# Substitutions in a minibinder against a Variovorax NIPSNAP protein

The target is a NIPSNAP protein from Variovorax: MSSKHLFIEQWTPRPAWIARTPAERRAFADAVLGAIEAMKAGGIRTLGWGAADRGVDHADPAAAFWAVWEMDSAEAVAGFRQGVEASGWYTLFEQHNTTGVAQTPAQVLELLAGLPS

The starting minibinder is: MSEEEQRRAVEEFKRRLERKVEEFIAEMKTPVEADEFRIRMFGEVIKFLYELKADEEEQREVFRAFARLMRRVSAAAR

Here is the predicted structure of the unmutated complex.
Amino acid sequence: MSSKHLFIEQWTPRPAWIARTPAERRAFADAVLGAIEAMKAGGIRTLGWGAADRGVDHADPAAAFWAVWEMDSAEAVAGFRQGVEASGWYTLFEQHNTTGVAQTPAQVLELLAGLPS
Amino acid sequence: MSEEEQRRAVEEFKRRLERKVEEFIAEMKTPVEADEFRIRMFGEVIKFLYELKADEEEQREVFRAFARLMRRVSAAAR
Repeated sequence: MSSKHLFIEQWTPRPAWIARTPAERRAFADAVLGAIEAMKAGGIRTLGWGAADRGVDHADPAAAFWAVWEMDSAEAVAGFRQGVEASGWYTLFEQHNTTGVAQTPAQVLELLAGLPS
Repeated sequence: MSEEEQRRAVEEFKRRLERKVEEFIAEMKTPVEADEFRIRMFGEVIKFLYELKADEEEQREVFRAFARLMRRVSAAAR
């Protein structure tokens, strides 16, 4: 079994998205839902999507929405990255990504403890 | 599936994707329609690669073709 990866997206709509009608936005959303369904077969699945709670401590004011994905391999991550770029998603949404191999809290804390001074 | 059969399936899919792109472009589509189309094609690529059980090289090849074709879609919209 290949290593699982988590992929975290946070985005805010760009003016290009805001300029669309509600009907145009819904049509695009339906296409995205279809793509999400297809992605399950490819080892790319959502763990959750949401609107950001702006009231949380230390909230990122630039992130209006978020999604967390689980991917079965580094290859799935590479395909997802290239596919999202080629799809034009980033022309509609200003987005920041974080991704990596899923590790345990103990593993990550050891990395933190070992950082060079 | 044999290596030769997988190679043929990849080439056939790339041709099919290109035909869909050509048909889309021929109809004078808007940027909004292009956005929808590109997302739908992304989903199709993922499904194909999974069903093929594509290896790393095959995945890179198909995504490279996809990216090239989607740039054509973007350039033609409007």

Every structure and binding outcome here comes from computational prediction, and none has been measured.

## I39L and E56R

The starting design is our first template. Its I39, on helix 2, rests against target F28, A31, V32 and S87, while its E56, on helix 3, lies near the like-charged target E75. The binder with I39L and E56R should bind the target far less avidly than the template, which we keep.

L39 touches the same residues and R56 forms a salt bridge with E75, though binder R40 loses target A31. These contacts do not explain so large a drop, and neither substitution can be blamed alone.

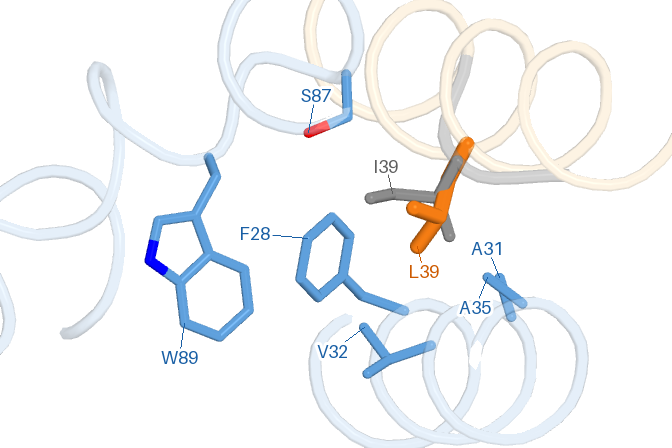
I39L beside target F28, A31, V32 and S87, with the old side chain gray, the new one orange and target residues blue. These views use one predicted model apiece and draw its polar contacts as dashes; the text goes by what most predictions agree on, which may be fewer bonds.

## F42Y

Binder F42, on helix 2, sits among target M39, F80, G83 and V84. After F42Y, the modelled interface is plausibly less stable, and the template stands.

Tyrosine keeps M39 and G83 but loses F80 and V84. Its hydroxyl probably suits this largely nonpolar patch poorly, since burying a polar group without a partner is costly.

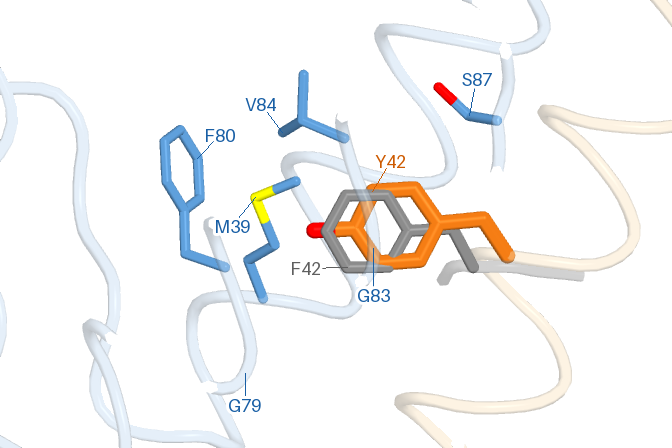
F42Y among target M39, F80, G83 and V84.

## D35A and I46V

On binder helix 2, D35 forms a salt bridge with target R20 and touches F28 and L92, while I46 only grazes target A38, M39, G42 and I44. Applying D35A and I46V is predicted to yield a much looser binder, so neither is kept.

The mutant cannot be placed reliably on the target, leaving no contacts to read. Loss of the salt bridge is a reasonable suspect, but I46V may contribute.

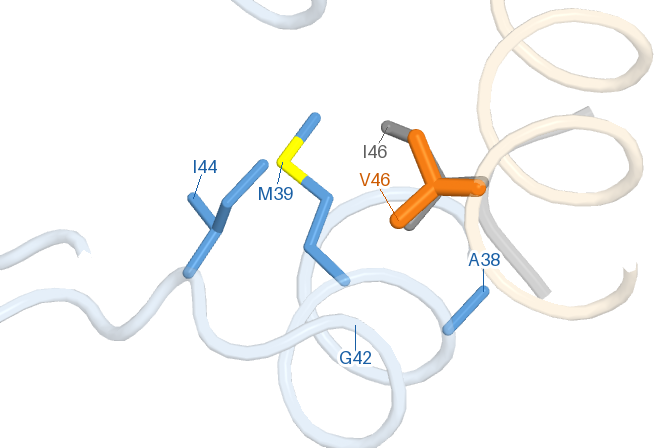
I46V near target A38, M39, G42 and I44.

## V32A

The binder's V32, on helix 2, lies against target R20 and E24. For V32A, the computed verdict is strongly favorable, and this mutant becomes the template.

Alanine touches the same residues, so the contacts do not account for the gain. Valine branches at its beta carbon, close to the backbone, and alanine may simply sit more comfortably in the helix.

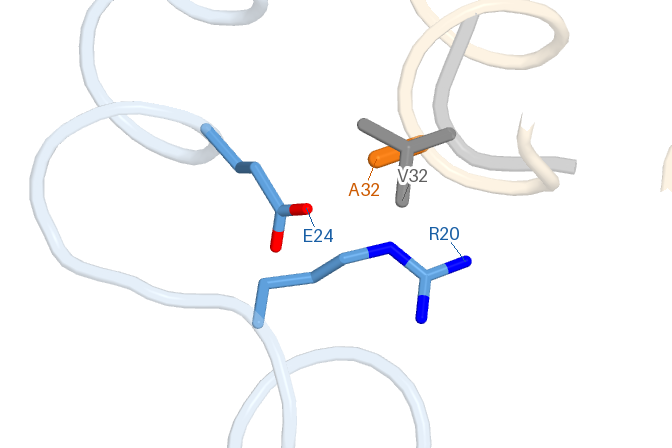
V32A beside target R20 and E24.

## R38Y

Binder R38, on helix 2, leans on target S87 and hydrogen-bonds to its backbone. With R38Y, the binder is expected to bind far less avidly than the template, so arginine stays.

No dependable arrangement of the complex emerges. Arginine's long, flexible side chain is good at reaching backbone carbonyls, and a rigid tyrosine ring probably cannot reproduce that geometry.

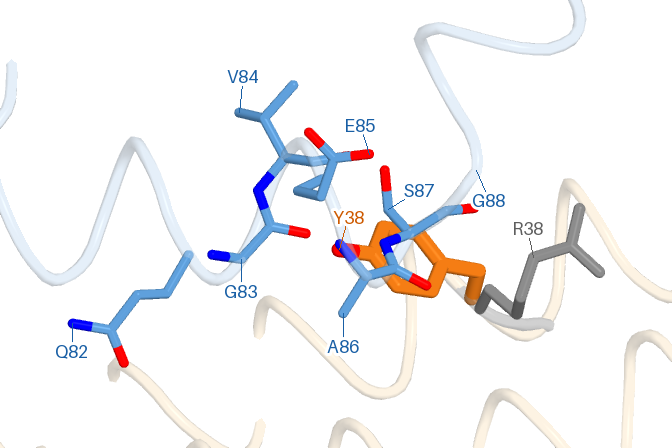
R38Y, with the mutant laid onto the earlier design's pose, near target A86, S87 and G88.

## I39S

The template's I39 fills the space beside target F28, A31, V32 and S87. The interface after I39S is predicted to be much less stable, and the substitution is dropped.

Serine touches only A31. Binder Q59 also loses a hydrogen bond to the backbone of target E75, and binder F66 loses target G83. A small polar residue likely leaves this hydrophobic patch underfilled. Shape may matter too, although the earlier leucine came with a second substitution.

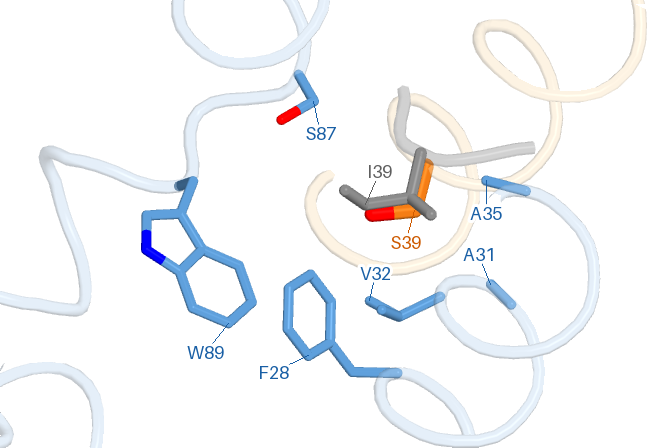
I39S facing target F28, A31, V32 and S87.

## D35Y and A67V

Binder D35 pairs with target R20 beside F28 and L92, while binder A67, on helix 3, just brushes target A86. Looking at D35Y with A67V, the predicted verdict is strongly unfavorable, and the template is unchanged.

Y35 touches target F28, G88 and L92 and hydrogen-bonds to T91, but the salt bridge is gone. V67 remains marginal. Binder R38 loses its hydrogen bond, and binder A32 and F63 lose target R20 and G83, respectively. The new bond seems poor compensation, though the two substitutions' effects cannot be separated.

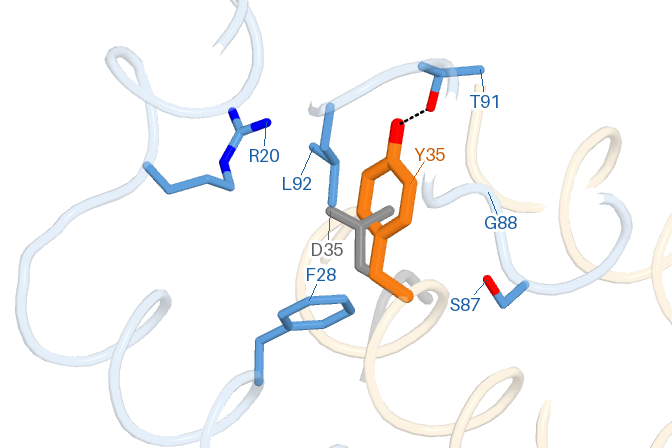
D35Y among target R20, F28, G88, T91 and L92.

## A32Y

The template's A32 meets target R20 and E24. A32Y yields a binder modelled as far looser, so alanine remains.

Tyrosine keeps E24 but loses R20, while binder Q59 gains a contact with target E75. A bulky aromatic ring may be hard to accommodate beside these charged target side chains.

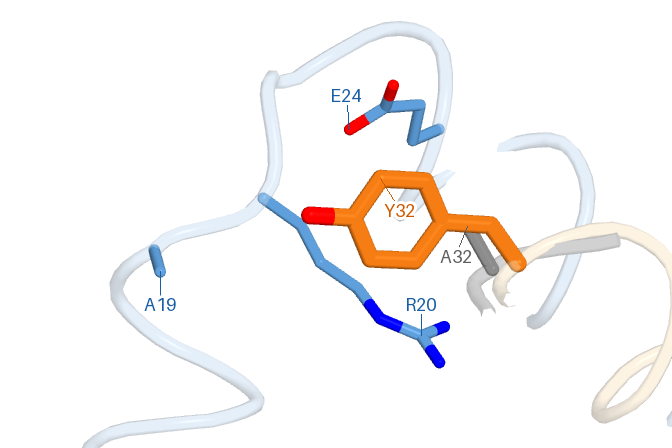
A32Y next to target A19, R20 and E24.

## E36V

Binder E36, on helix 2, touches target A27 in the current template. The binder with E36V is predicted to bind more avidly, and it becomes the template, carrying V32A along.

Valine contacts both A27 and F28 of the target. A compact hydrophobic side chain probably matches this nonpolar surface better than a charged glutamate, enough to offset valine's modest helix preference.

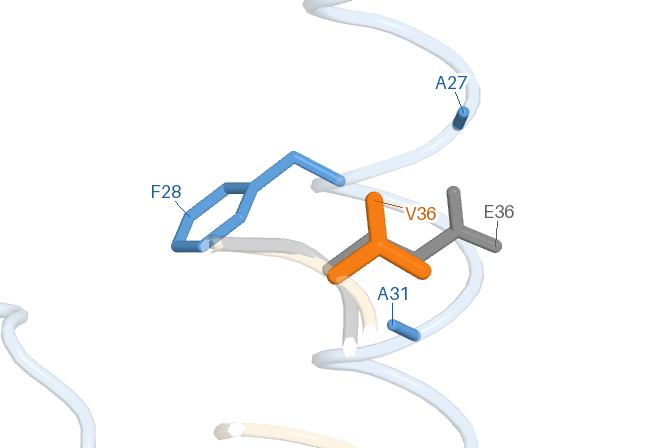
E36V against target A27, F28 and A31.

## F63L

Binder F63, on helix 3, lies across target G79, Q82 and G83. After F63L, the computed interface is about as stable as before, and the template keeps phenylalanine.

Leucine holds G79 and Q82 but gives up G83, and binder I39 loses target S87. Glycines leave a helix surface shallow and exposed, and a smaller hydrophobic residue apparently covers enough of it here.

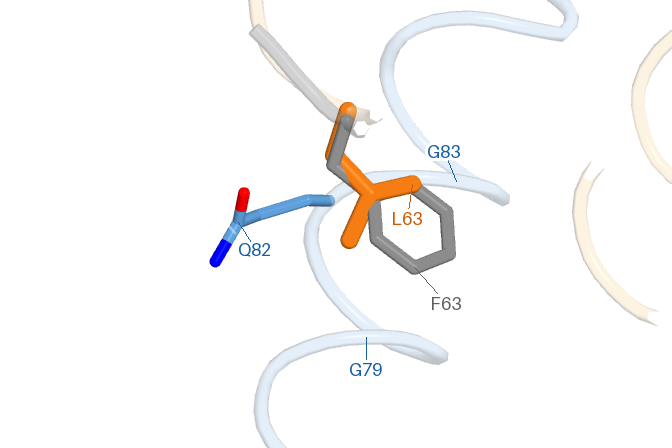
F63L over target G79, Q82 and G83.

## F42L and Y50G

On the template's helix 2, F42 touches target M39, G83 and V84, and Y50 touches target A41. Together, F42L and Y50G are predicted to yield a tighter binder, and both join the template.

L42 retains the ring's partners, while G50 only skims target A41 and G42. Binder I46 now settles against target I44, and binder I39 loses target S87. Removing bulk may let the helix seat more closely, but the credit belongs to the pair.

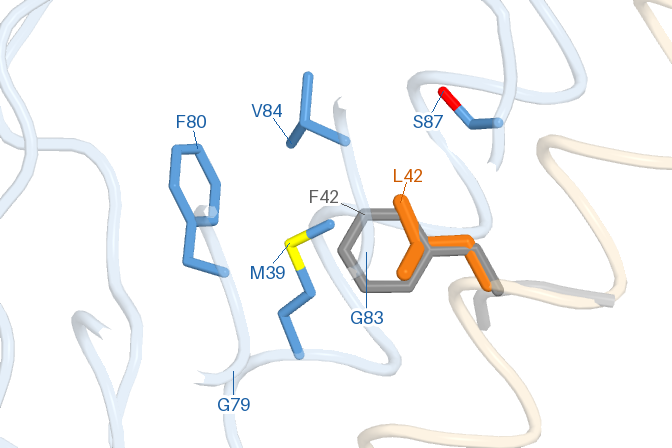
F42L among target M39, G83 and V84.

## A32Q

Binder A32 still rests on target R20 and E24. For A32Q, the computed verdict is neutral, so the template retains alanine.

Glutamine keeps both contacts, which suggests that smallness alone is not the requirement. It is flexible and, like alanine, comfortable in a helix, which may distinguish it from beta-branched valine and bulky tyrosine.

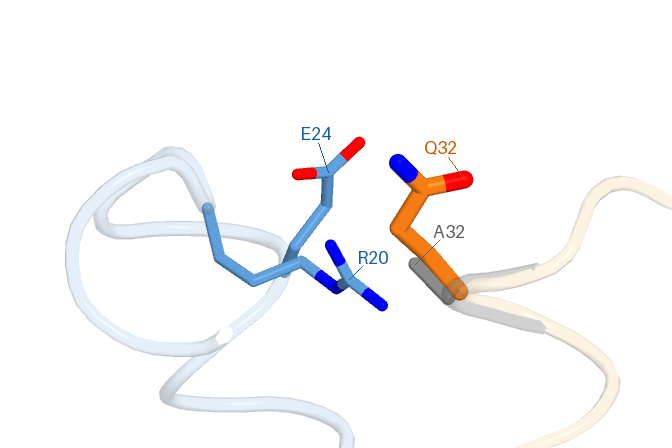
A32Q beside target R20 and E24.

## D35R and M70V

Binder D35 bridges to target R20 and touches F28 and L92, while binder M70, on helix 3, contacts target A86. With D35R and M70V, the binder is expected to bind less avidly than the template, and neither is adopted.

The binder docks differently, with R35 scarcely reaching target E75 and V70 making no consistent contact. Reversing the charge opposite R20 could drive this shift, though shortening M70 may also matter.

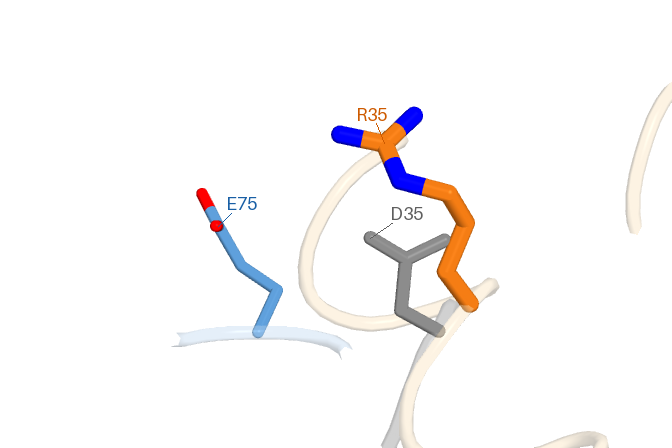
D35R near target E75, with the old binder laid onto the new pose.

## K47F

Binder K47, on helix 2, lies along target A38 and A41. The modelled interface after K47F is plausibly less stable, so lysine stays.

The binder takes up a different position, with F47 against target S87. Lysine can offer its hydrocarbon stem to the alanines while keeping its charge in water, whereas an aromatic ring may favor a competing arrangement. The shift makes any local explanation tentative.

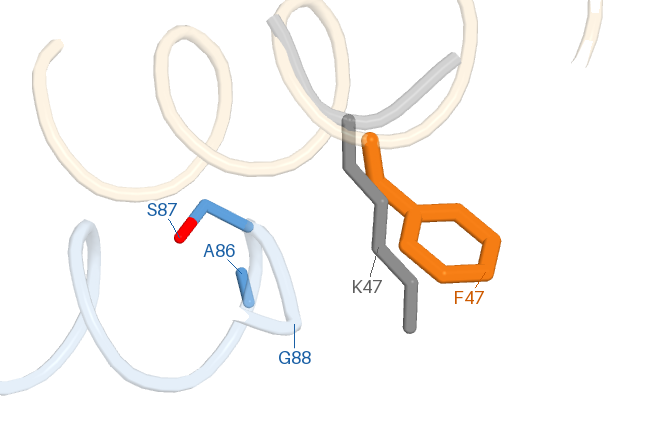
K47F near target A86, S87 and G88, with the old binder laid onto the new pose.

## F66M

Binder F66, on helix 3, covers target G83 and A86. F66M yields a binder predicted to be roughly equivalent to the template, and it is not carried forward.

Methionine keeps A86 and loses G83, while binder L42 picks up target S87. A flexible hydrophobic chain seems an adequate replacement for the ring, at least with binder F63 still in place.

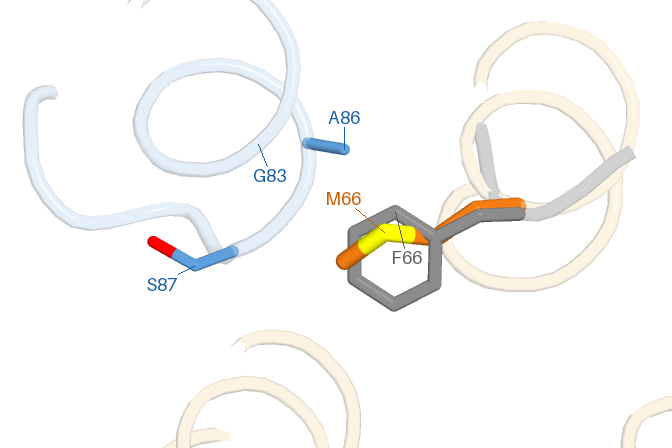
F66M beside target G83, A86 and S87.

## A32R and G50V

Binder A32 contacts target R20 and E24, and binder G50 hardly meets target A41 and G42. Looking at A32R with G50V, the predicted verdict is strongly unfavorable, and the template holds.

R32 keeps both neighbors and forms a salt bridge with E24, but brings its positive charge close to R20. V50 touches A41. Binder L42 loses target M39 and V84, and binder I46 trades target I44 for A38. Charge repulsion, a valine that props the helix away, or both could be responsible.

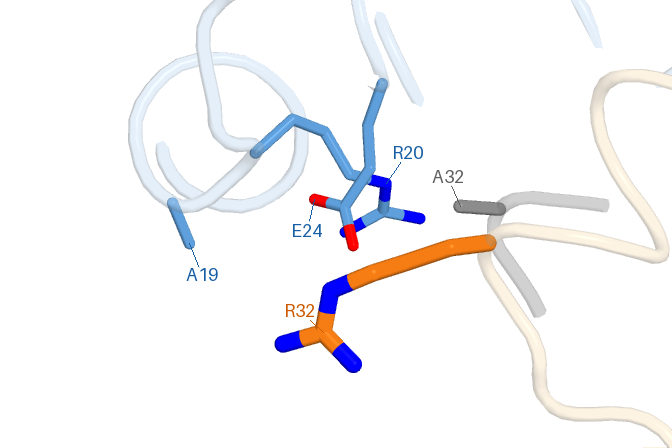
A32R next to target A19, R20 and E24.

## F63L and F66L

Between them, binder F63 and F66 cover target G79, Q82, G83 and A86. The binder with F63L and F66L is predicted to bind far less avidly than the template, so both rings stay.

The binding arrangement changes, and neither leucine keeps a lasting contact. Each ring was replaceable singly, so this shallow surface may need at least one. However, position 66 was tested alone only as methionine, and leucine there could itself be the problem.

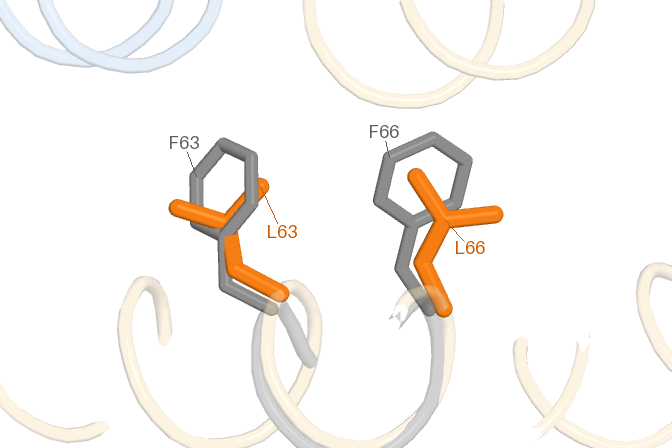
F63L and F66L, with the old binder laid onto the new pose and no target residue close enough to draw.

## The resulting design and what the target wants

The best design overall carries V32A, E36V, F42L and Y50G: MSEEEQRRAVEEFKRRLERKVEEFIAEMKTPAEADVFRIRMLGEVIKFLGELKADEEEQREVFRAFARLMRRVSAAAR

It is predicted to bind far better than the starting design, and its interface is modelled with confidence.

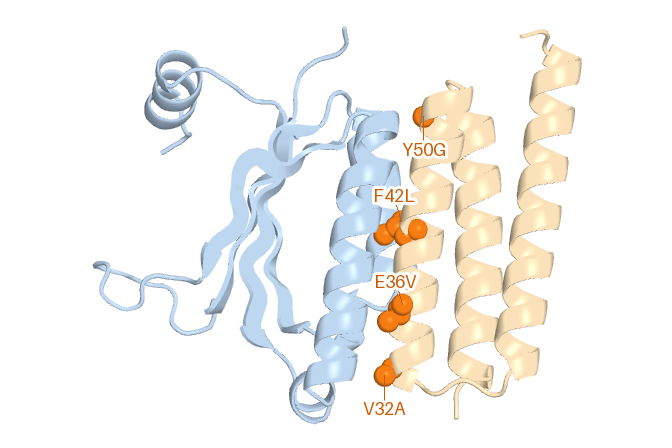
The final complex, with the target pale blue, the binder pale orange and the side chains that differ from the start as orange spheres.

The predictions favor a hydrophobic face on binder helix 2. V36 covers target A27 and F28, I39 meets target F28, A31 and V32, L42 meets target M39, G83 and V84, and I46 reaches target M39 and I44. Leucine at binder position 42 is favored in combination with glycine at 50, and K47 is preferred to phenylalanine beside target A38 and A41.

Polar anchors appear to hold that face in position: binder D35 pairs with target R20, and binder R38 bonds to the backbone of target S87. The case for D35 is less direct, since it was only changed alongside other residues. At nearby binder position 32, alanine or glutamine fares best.

On helix 3, the predictions favor large hydrophobic residues at binder positions 63 and 66, covering the target's shallow surface from G79 to A86. Binder Q59 adds a hydrogen bond to the backbone of target E75, and binder M70 touches target A86.

In the binder, the predictions argue against valine or tyrosine at 32, serine at 39, tyrosine at 42, removing either polar anchor, and replacing both F63 and F66 with leucine. They also warn against trusting a new salt bridge or hydrogen bond without checking what the rest of the interface loses.